# Shaping a minibinder against a JAB domain-containing protein

The starting design is a 69-residue minibinder with several strands and a helix near its C-terminus. It has no well-defined position on its target, a JAB domain-containing protein. All structures and outcomes here are computed predictions, plausible but untested by experiment.

Target sequence: MKILLPRSILAQWTDELRRAGRREIGGVLMGEAVARDTFRVAEASVQRGGGTATSFVRDPEHHGAVIRAFFLKTGGDYTRFNYLGEWHSHPSFPTRPSGDDLAAMHELLAEGRIGATFACLLIVRLRLFRRLDVGAYVFTPNGEMGPVTIVPER

Starting binder: MRTIRVWVSALPGAKIPEGETETPRGRLKITRRGDRYLIEADLYTDDDEDEELLRQNIENFAFNVALLQ

Structure prediction before any mutation:
Amino acid sequence: MKILLPRSILAQWTDELRRAGRREIGGVLMGEAVARDTFRVAEASVQRGGGTATSFVRDPEHHGAVIRAFFLKTGGDYTRFNYLGEWHSHPSFPTRPSGDDLAAMHELLAEGRIGATFACLLIVRLRLFRRLDVGAYVFTPNGEMGPVTIVPER
Amino acid sequence: MRTIRVWVSALPGAKIPEGETETPRGRLKITRRGDRYLIEADLYTDDDEDEELLRQNIENFAFNVALLQ
């Protein structure tokens, strides 16, 4: 799987992570399917709360609102636009999932939770106030985690 | 024009809007059928690669990120 990160998304994350400092922030990723097994991040929301220095917790109301607004904005064009997953920052930690991050993604995809065939987790870290590191992972309902290649776009 | 049918999960608490939607690439009709949704799509293409891409996009779609209550 390949995920394209537009310059606007990278700029948005850099600005938001500078403001958040040591606090974890995150939100929803909405995607555009551009080729086989290749998705562009079309939107990355910023949840107003749920983050501490060491944790970030999904707010279901924020997630639902972002998804509904995106589907309205894209006219329900599921041939092209859809849910992609979640993101959050690790300001003081590597861009690898914690045990809690893994559990949250497995719970999200568990039977009876959502009907997704996959969901991505992007973990971001702003290094030295100027360099954005991104780790990306894809999860499936069967509990597998797979690699994702990140491609910055202009 | 290519017509396809795609089955996706309709889990408890899932809320995909049912009905018809016109898009630049096709016309979609979404109907709940028990524990699944049926997506019937008339795709505005005669190209096998385009049909395959559009089918993959619909199938890989995460439907109904339900609000967990």
């Amino acid at each position: 799987m390949k995920i394209l990160l537009p310059r606007s998304i990278l700029a948005q994350w850099t600005d938001e992570l500078r403001r958040a400092g040591r606090r974890e922030i995150g939100g929803v990723l909405m995607g555009e399917a551009v080729a086989r097994d290749t998705f562009r991040v079309a939107e990355a929301s910023v949840q107003r709360g749920g983050g501490t220095a060491t944790s970030f917790v999904r707010d279901p109301e924020h997630h639902g609102a972002v998804i509904r607004a995106f589907f309205l904005k894209t006219g329900g064009d599921y041939t092209r636009f859809n849910y992609l997953g979640e993101w959050h920052s690790h300001p003081s930690f590597p861009t690898r999932p914690s045990g809690d991050d893994l559990a949250a993604m497995h719970e999200l995809l568990a039977e009876g939770r959502i009907g997704a065939t996959f969901a991505c987790l992007l973990i971001v870290r702003l290094r030295l106030f100027r360099r954005l590191d991104v780790g990306a992972y894809v999860f499936t309902p069967n509990g597998e985690m797979g690699p994702v290649t990140i491609v910055p776009e202009r | 024009m290519r017509t396809i049918r795609v089955w996706v999960s309709a889990l408890p608490g899932a809320k995909i809007p049912e009905g018809e939607t016109e898009t630049p690439r096709g016309r979609l009709k979404i109907t709940r059928r028990g524990d699944r949704y049926l997506i019937e799509a008339d795709l505005y293409t005669d190209d096998d690669e385009d049909e395959e891409l559009l089918r993959q996009n619909i199938e890989n779609f995460a439907f109904n990120v339900a609000l967990l209550q």

Each design makes one or two changes to the current lead, meaning the best binder up to that point. Changes are always in the binder, and target residues are labelled as such.

## Along the binder's helix

The first design makes the change L54K in the helix, where the leucine has no assignable partner because the starting binder's placement is uncertain. Predicted binding is weaker. The lysine version is no more clearly placed, so contacts cannot explain the loss.

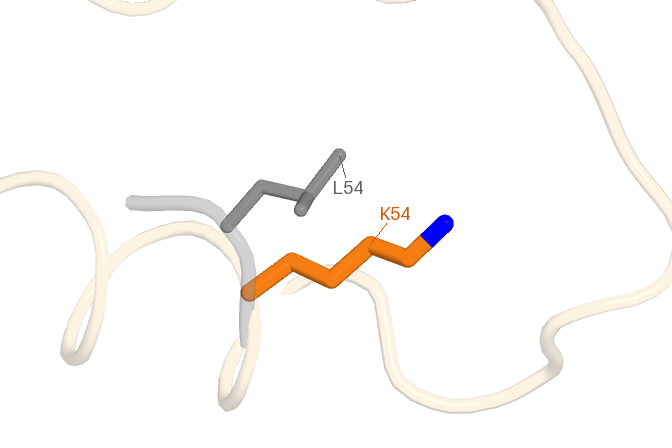
L54K, with the old binder laid onto the new pose, the old side chain gray and the new one orange; target residues, otherwise blue, are too distant to be drawn. Throughout, dashed lines are the polar contacts of just the one model drawn; only those that persist from model to model count as bonds in the text.

One turn along the helix, I58W puts a large aromatic ring in place of an isoleucine whose contacts are likewise unknown. The change is predicted to be harmful. The binder still finds no settled position; tryptophan may be too bulky here, but no contact confirms that.

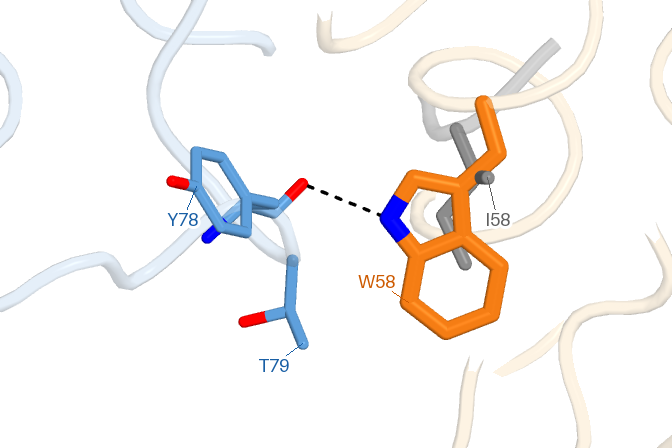
I58W beside target Y78 and T79.

N60M swaps a polar helix residue, also without known partners, for a flexible hydrophobic one. Predicted binding is about the same. This design does take up a defined position, with M60 against target N82 and F118, but it brings no clear gain and is not carried forward.

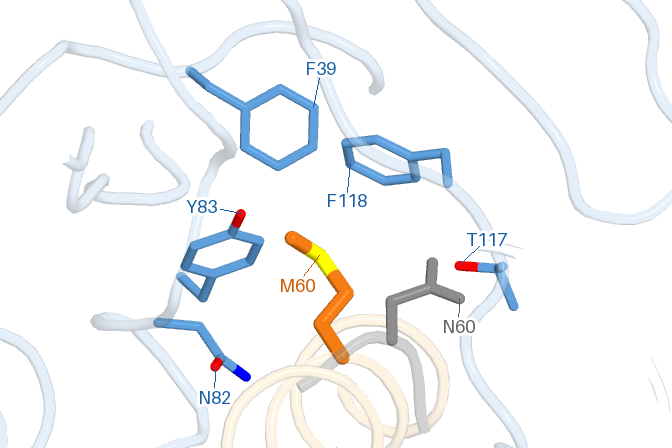
N60M with target F39, N82, Y83, T117 and F118, the old binder laid onto the new pose.

The next design combines L11I in a loop with N60S in the helix, where neither original residue has a reliable contact. Together they are predicted to be harmless, though no help. The placement remains unresolved, and the starting design is still the current lead.

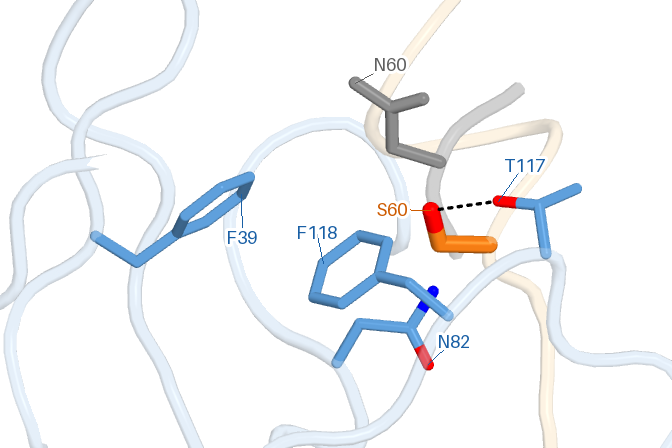
N60S near target F39, N82, T117 and F118.

N57H replaces another helix asparagine, whose partners are undefined at this stage, with histidine. It leaves predicted binding essentially unchanged and is set aside. Since neither version docks convincingly, the tie says little about what this position needs in a formed interface.

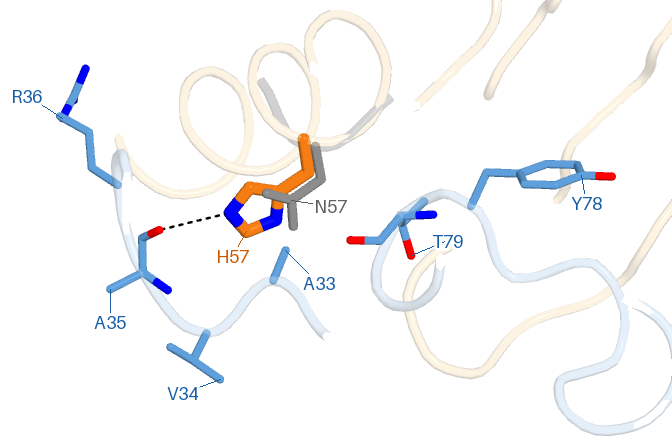
N57H near target A33, V34, A35, R36, Y78 and T79.

L54Y and F63N come together, adding an aromatic ring early in the helix and removing one farther along. Neither old residue has an established contact. The pair is predicted to be helpful, and this design becomes the current lead. The binder now has a definite seat, with Y54 against target T79 and N63 against target A116. Tyrosine may offer a broader packing surface, and asparagine may suit the target's loop backbone better than phenylalanine, but their contributions cannot be separated.

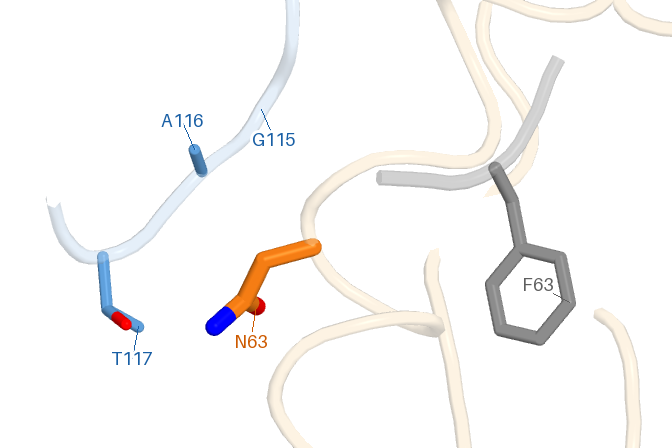
F63N with target G115, A116 and T117, the old binder laid onto the new pose.

## Around target Y78

F61A cuts a helix phenylalanine, which rests on target Y78 and N82, down to a methyl group. Predicted binding is stronger, and the change is kept. A61 touches the same two residues, although binder N57 loses a backbone hydrogen bond to target N82. A likely reading is that space here is tight and the helix settles more comfortably without the ring.

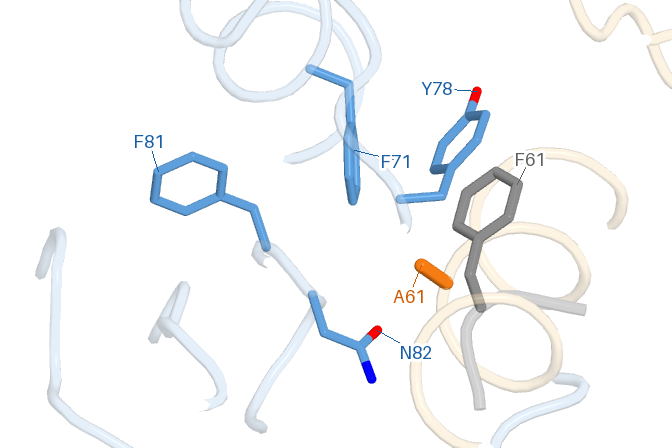
F61A among target F71, Y78, F81 and N82.

The following design pairs L43Y with A61V. Binder L43, in the fourth strand, only grazes target T79, while A61 lies against target Y78 and N82. The combination is predicted to be very harmful. The binder no longer docks in a defined way. Both changes add bulk, and this design alone cannot show which is responsible.

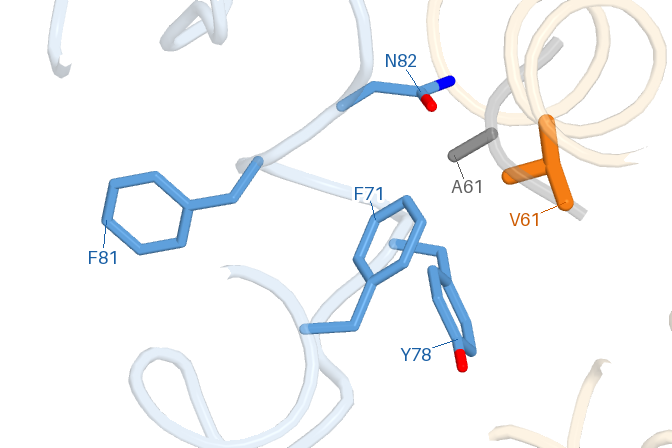
A61V, from the design that also carries L43Y, with target F71, Y78, F81 and N82.

A61V is then made alone, enlarging the same alanine next to target Y78 and N82. By itself it is predicted to be harmless, with no gain, so the current lead retains alanine. V61 touches target Y78 but not N82, and binder V65 loses its contact with target Y78. Position 61 therefore seems to have room for valine. That points to L43Y, alone or in combination with valine, as the source of the previous loss, perhaps through crowding near target T79.

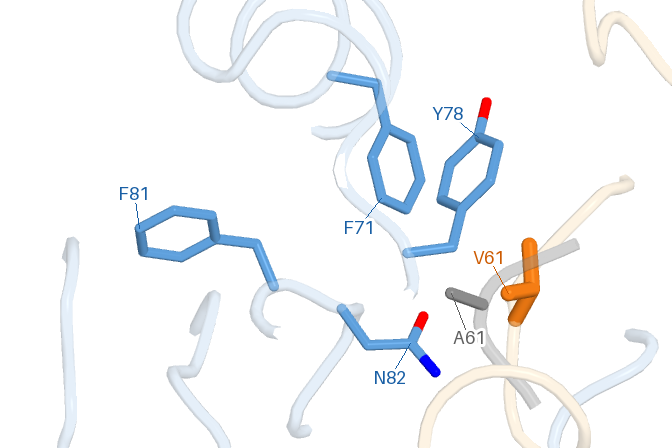
A61V alone, with target F71, Y78, F81 and N82.

At the neighbouring helix position, A62I enlarges an alanine that just brushes target Y78. This strengthens predicted binding and joins the current lead. I62 makes fuller contact with the tyrosine, while binder V65 gives up its own contact there. The branched hydrophobic side chain probably fills space that alanine leaves empty, so adjacent positions facing one ring can prefer different sizes.

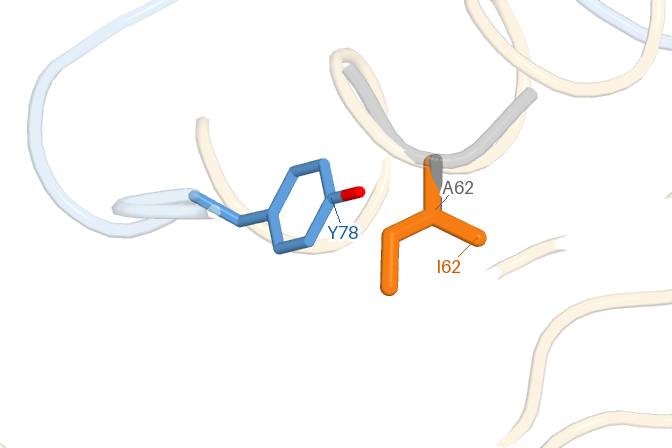
A62I next to target Y78.

## The target's A33 strand, T79 loop and I67 helix

N57A and I58V shorten two adjacent helix residues. In the current lead, N57 sits against target A33 and T79 and hydrogen bonds to the backbone of target Y78 and F81. Binder I58 lies on target Y78 and T79 and shares a backbone-to-backbone hydrogen bond with that tyrosine. With both changes, predicted binding is far weaker. No reliable placement survives. Alanine cannot make the asparagine's side-chain hydrogen bonds and valine offers less packing surface, so either could contribute.

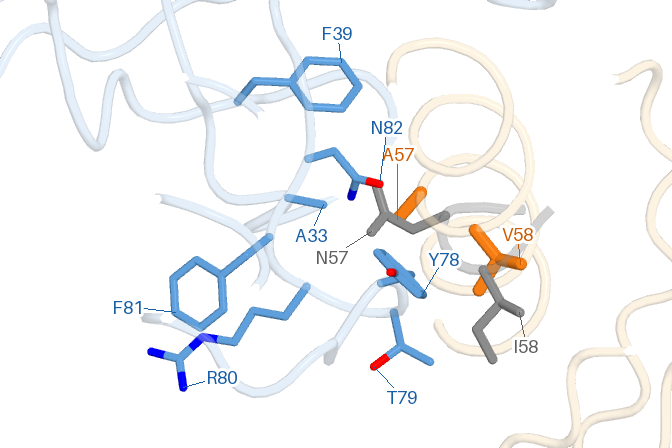
N57A and I58V with target A33, F39 and Y78 through N82.

R25Q and L68F alter separate parts of the interface. From a binder loop, R25 hydrogen bonds to the backbone of target A33 and T79 and lies along target T79 and R80. Binder L68, at the end of the helix, touches target I67 and Y83. The pair is predicted to be strongly harmful. Q25 reaches only target T79, by packing and a hydrogen bond, while F68 keeps the leucine's partners and adds target H63 and L108. Losing the arginine's reach is a plausible cause, though the phenylalanine could also fit poorly despite its extra neighbours.

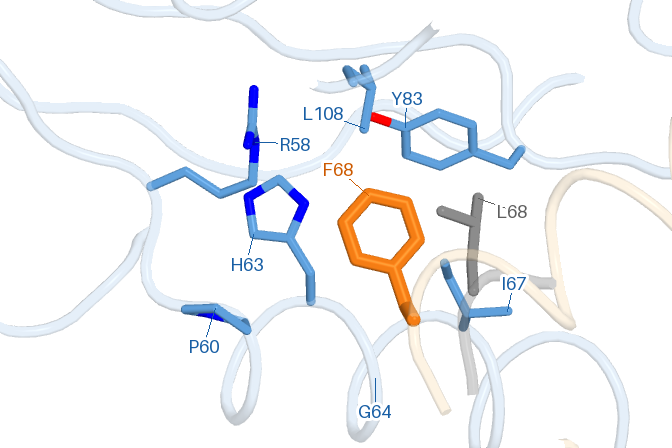
L68F with target R58, P60, H63, G64, I67, Y83 and L108.

L53I changes the branching of a residue early in the helix that leans on target A35. There is no real difference in predicted binding, and leucine stays. I53 touches both A35 and R36 of the target, suggesting that this edge accepts either hydrophobic shape and gains little from the added contact.

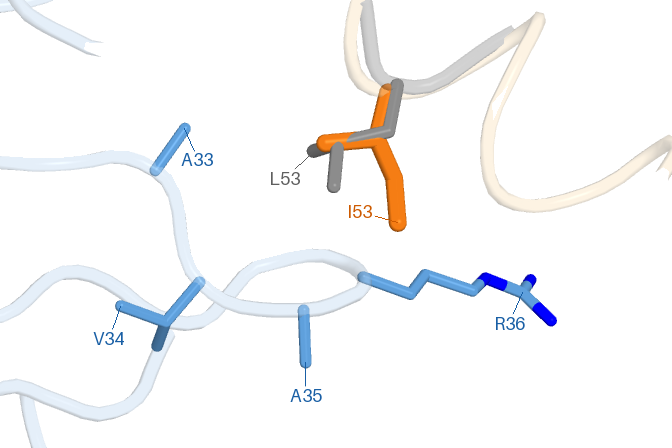
L53I beside target A33, V34, A35 and R36.

N57D turns an amide into a carboxylate of nearly the same shape, at the asparagine that touches target A33 and T79 and bonds to the backbone of target Y78 and F81. Predicted binding becomes much weaker. The binder also loses its defined position. Aspartate's side chain cannot donate a hydrogen bond to a backbone carbonyl, and its charge is costly to bury, either of which could explain the result.

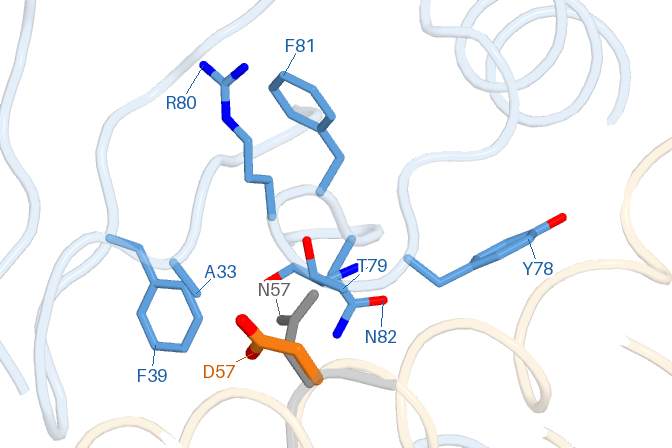
N57D laid onto the earlier design's pose, with target A33, F39 and Y78 through N82.

## The target's F118 loop and the middle of the interface

One design combines L11P with N60M. Binder L11 is in a loop with no consistent target contact, and N60 in the helix only skims target N82 and T117. The result is stronger predicted binding, and both changes enter the current lead. M60 now rests on target F118, while P11 still has no steady partner. Methionine suits an aromatic surface, and proline might stiffen its loop. Neither can take sole credit: N60M alone makes no clear difference in the starting design and is not isolated in this background.

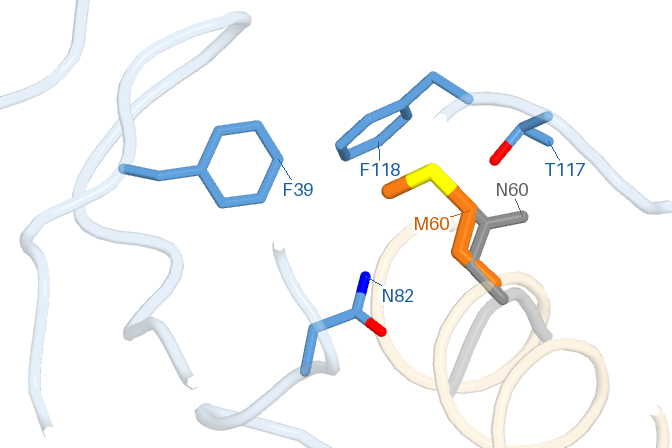
N60M, from the design that also carries L11P, with target F39, N82, T117 and F118.

I58K and V65T make two hydrophobic helix positions more polar. Binder I58 contacts target Y78 and T79, with a main-chain hydrogen bond to the former, and binder V65 meets target I67 and F71. These changes are predicted to be very harmful. The model can no longer place the binder with confidence. Burying a charge beside the tyrosine, or a hydroxyl in the nonpolar patch, is probably costly, but the two effects are not separated.

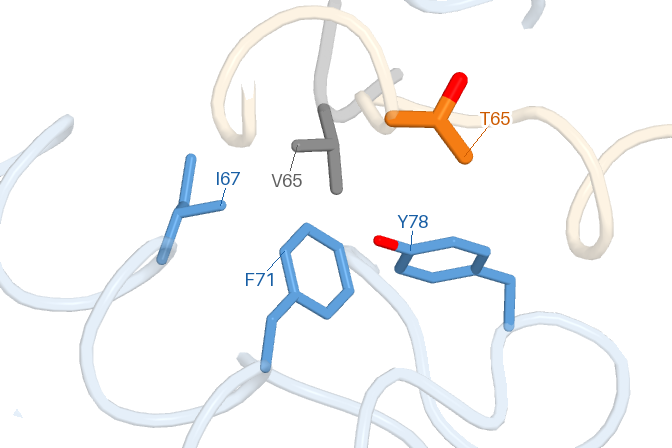
V65T facing target I67, F71 and Y78.

N57E and N63Q each lengthen a helix side chain, and the first also adds a negative charge. Binder N57 bonds to the backbone of target Y78 and F81 while touching target A33 and T79; binder N63 lies against target G115 and bonds to its backbone. Predicted binding is much weaker for this pair. The docking again becomes uncertain. By analogy with N57D, the acid at position 57 is the likelier cause, although a cost from N63Q cannot be excluded.

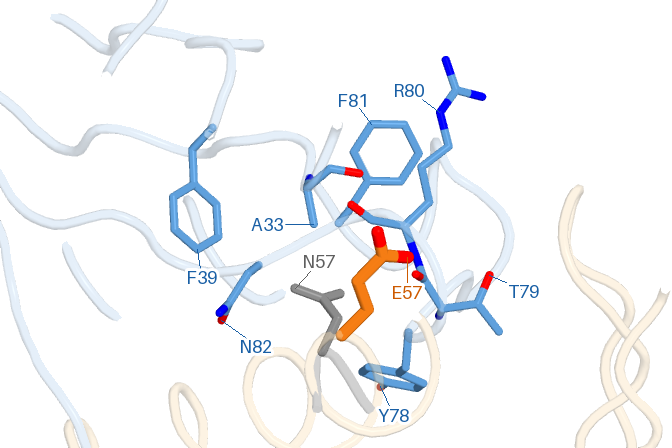
N57E laid onto the earlier design's pose, with target A33, F39 and Y78 through N82.

## The binder loop beside target T79 and R80

R25M substitutes a long, uncharged side chain for the loop arginine that lies along target T79 and R80 and hydrogen bonds to the backbone of target A33 and T79. This single change is predicted to be highly harmful. M25 preserves the packing but makes neither hydrogen bond, and binder N57 loses touch with target A33. The arginine's charged, hydrogen-donating tip thus appears to matter beyond packing, which also fits the loss in the design containing R25Q.

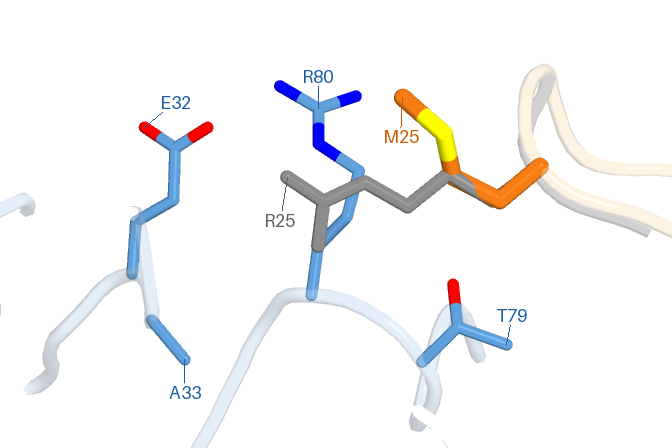
R25M with target E32, A33, T79 and R80.

## The whole interface

The best design overall carries L11P, L54Y, N60M, F61A, A62I and F63N. Its predicted binding is far stronger than the starting design's, and its interface is modelled with confidence.

Final binder: MRTIRVWVSAPPGAKIPEGETETPRGRLKITRRGDRYLIEADLYTDDDEDEELYRQNIEMAINNVALLQ

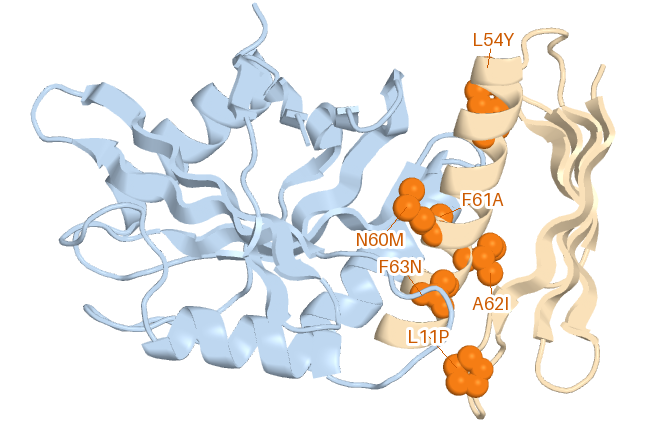
The final complex, with the target pale blue, the binder pale orange and the side chains that differ from the start as orange spheres.

The predictions favor a binder that surrounds target Y78 with hydrophobic side chains of the proper size: isoleucine at 58 and 62 and a small residue, alanine or valine, at 61. Binder L28 and I30 also meet this tyrosine, though neither is varied. Next to that cluster, the predictions favor arginine at 25 and asparagine at 57, which between them hydrogen bond to the backbone of target A33, Y78, T79 and F81.

Farther along the helix, the favored design places methionine at 60 against target F118, asparagine at 63 on the backbone of target G115, and valine at 65 and leucine at 68 around target I67. Support for these choices comes from paired changes and is less certain. The same holds for binder P11 and Y54, which have no steady target contact in the final model. Position 53 accepts leucine or isoleucine.

The predictions argue against an acid at 57, trading the arginine at 25 for packing alone, and a large ring at 58, 61 or probably 43. They also disfavor making 58 and 65 polar together. Overall, they favor snug nonpolar packing around target Y78, with the hydrogen bonds to the nearby target backbone left intact.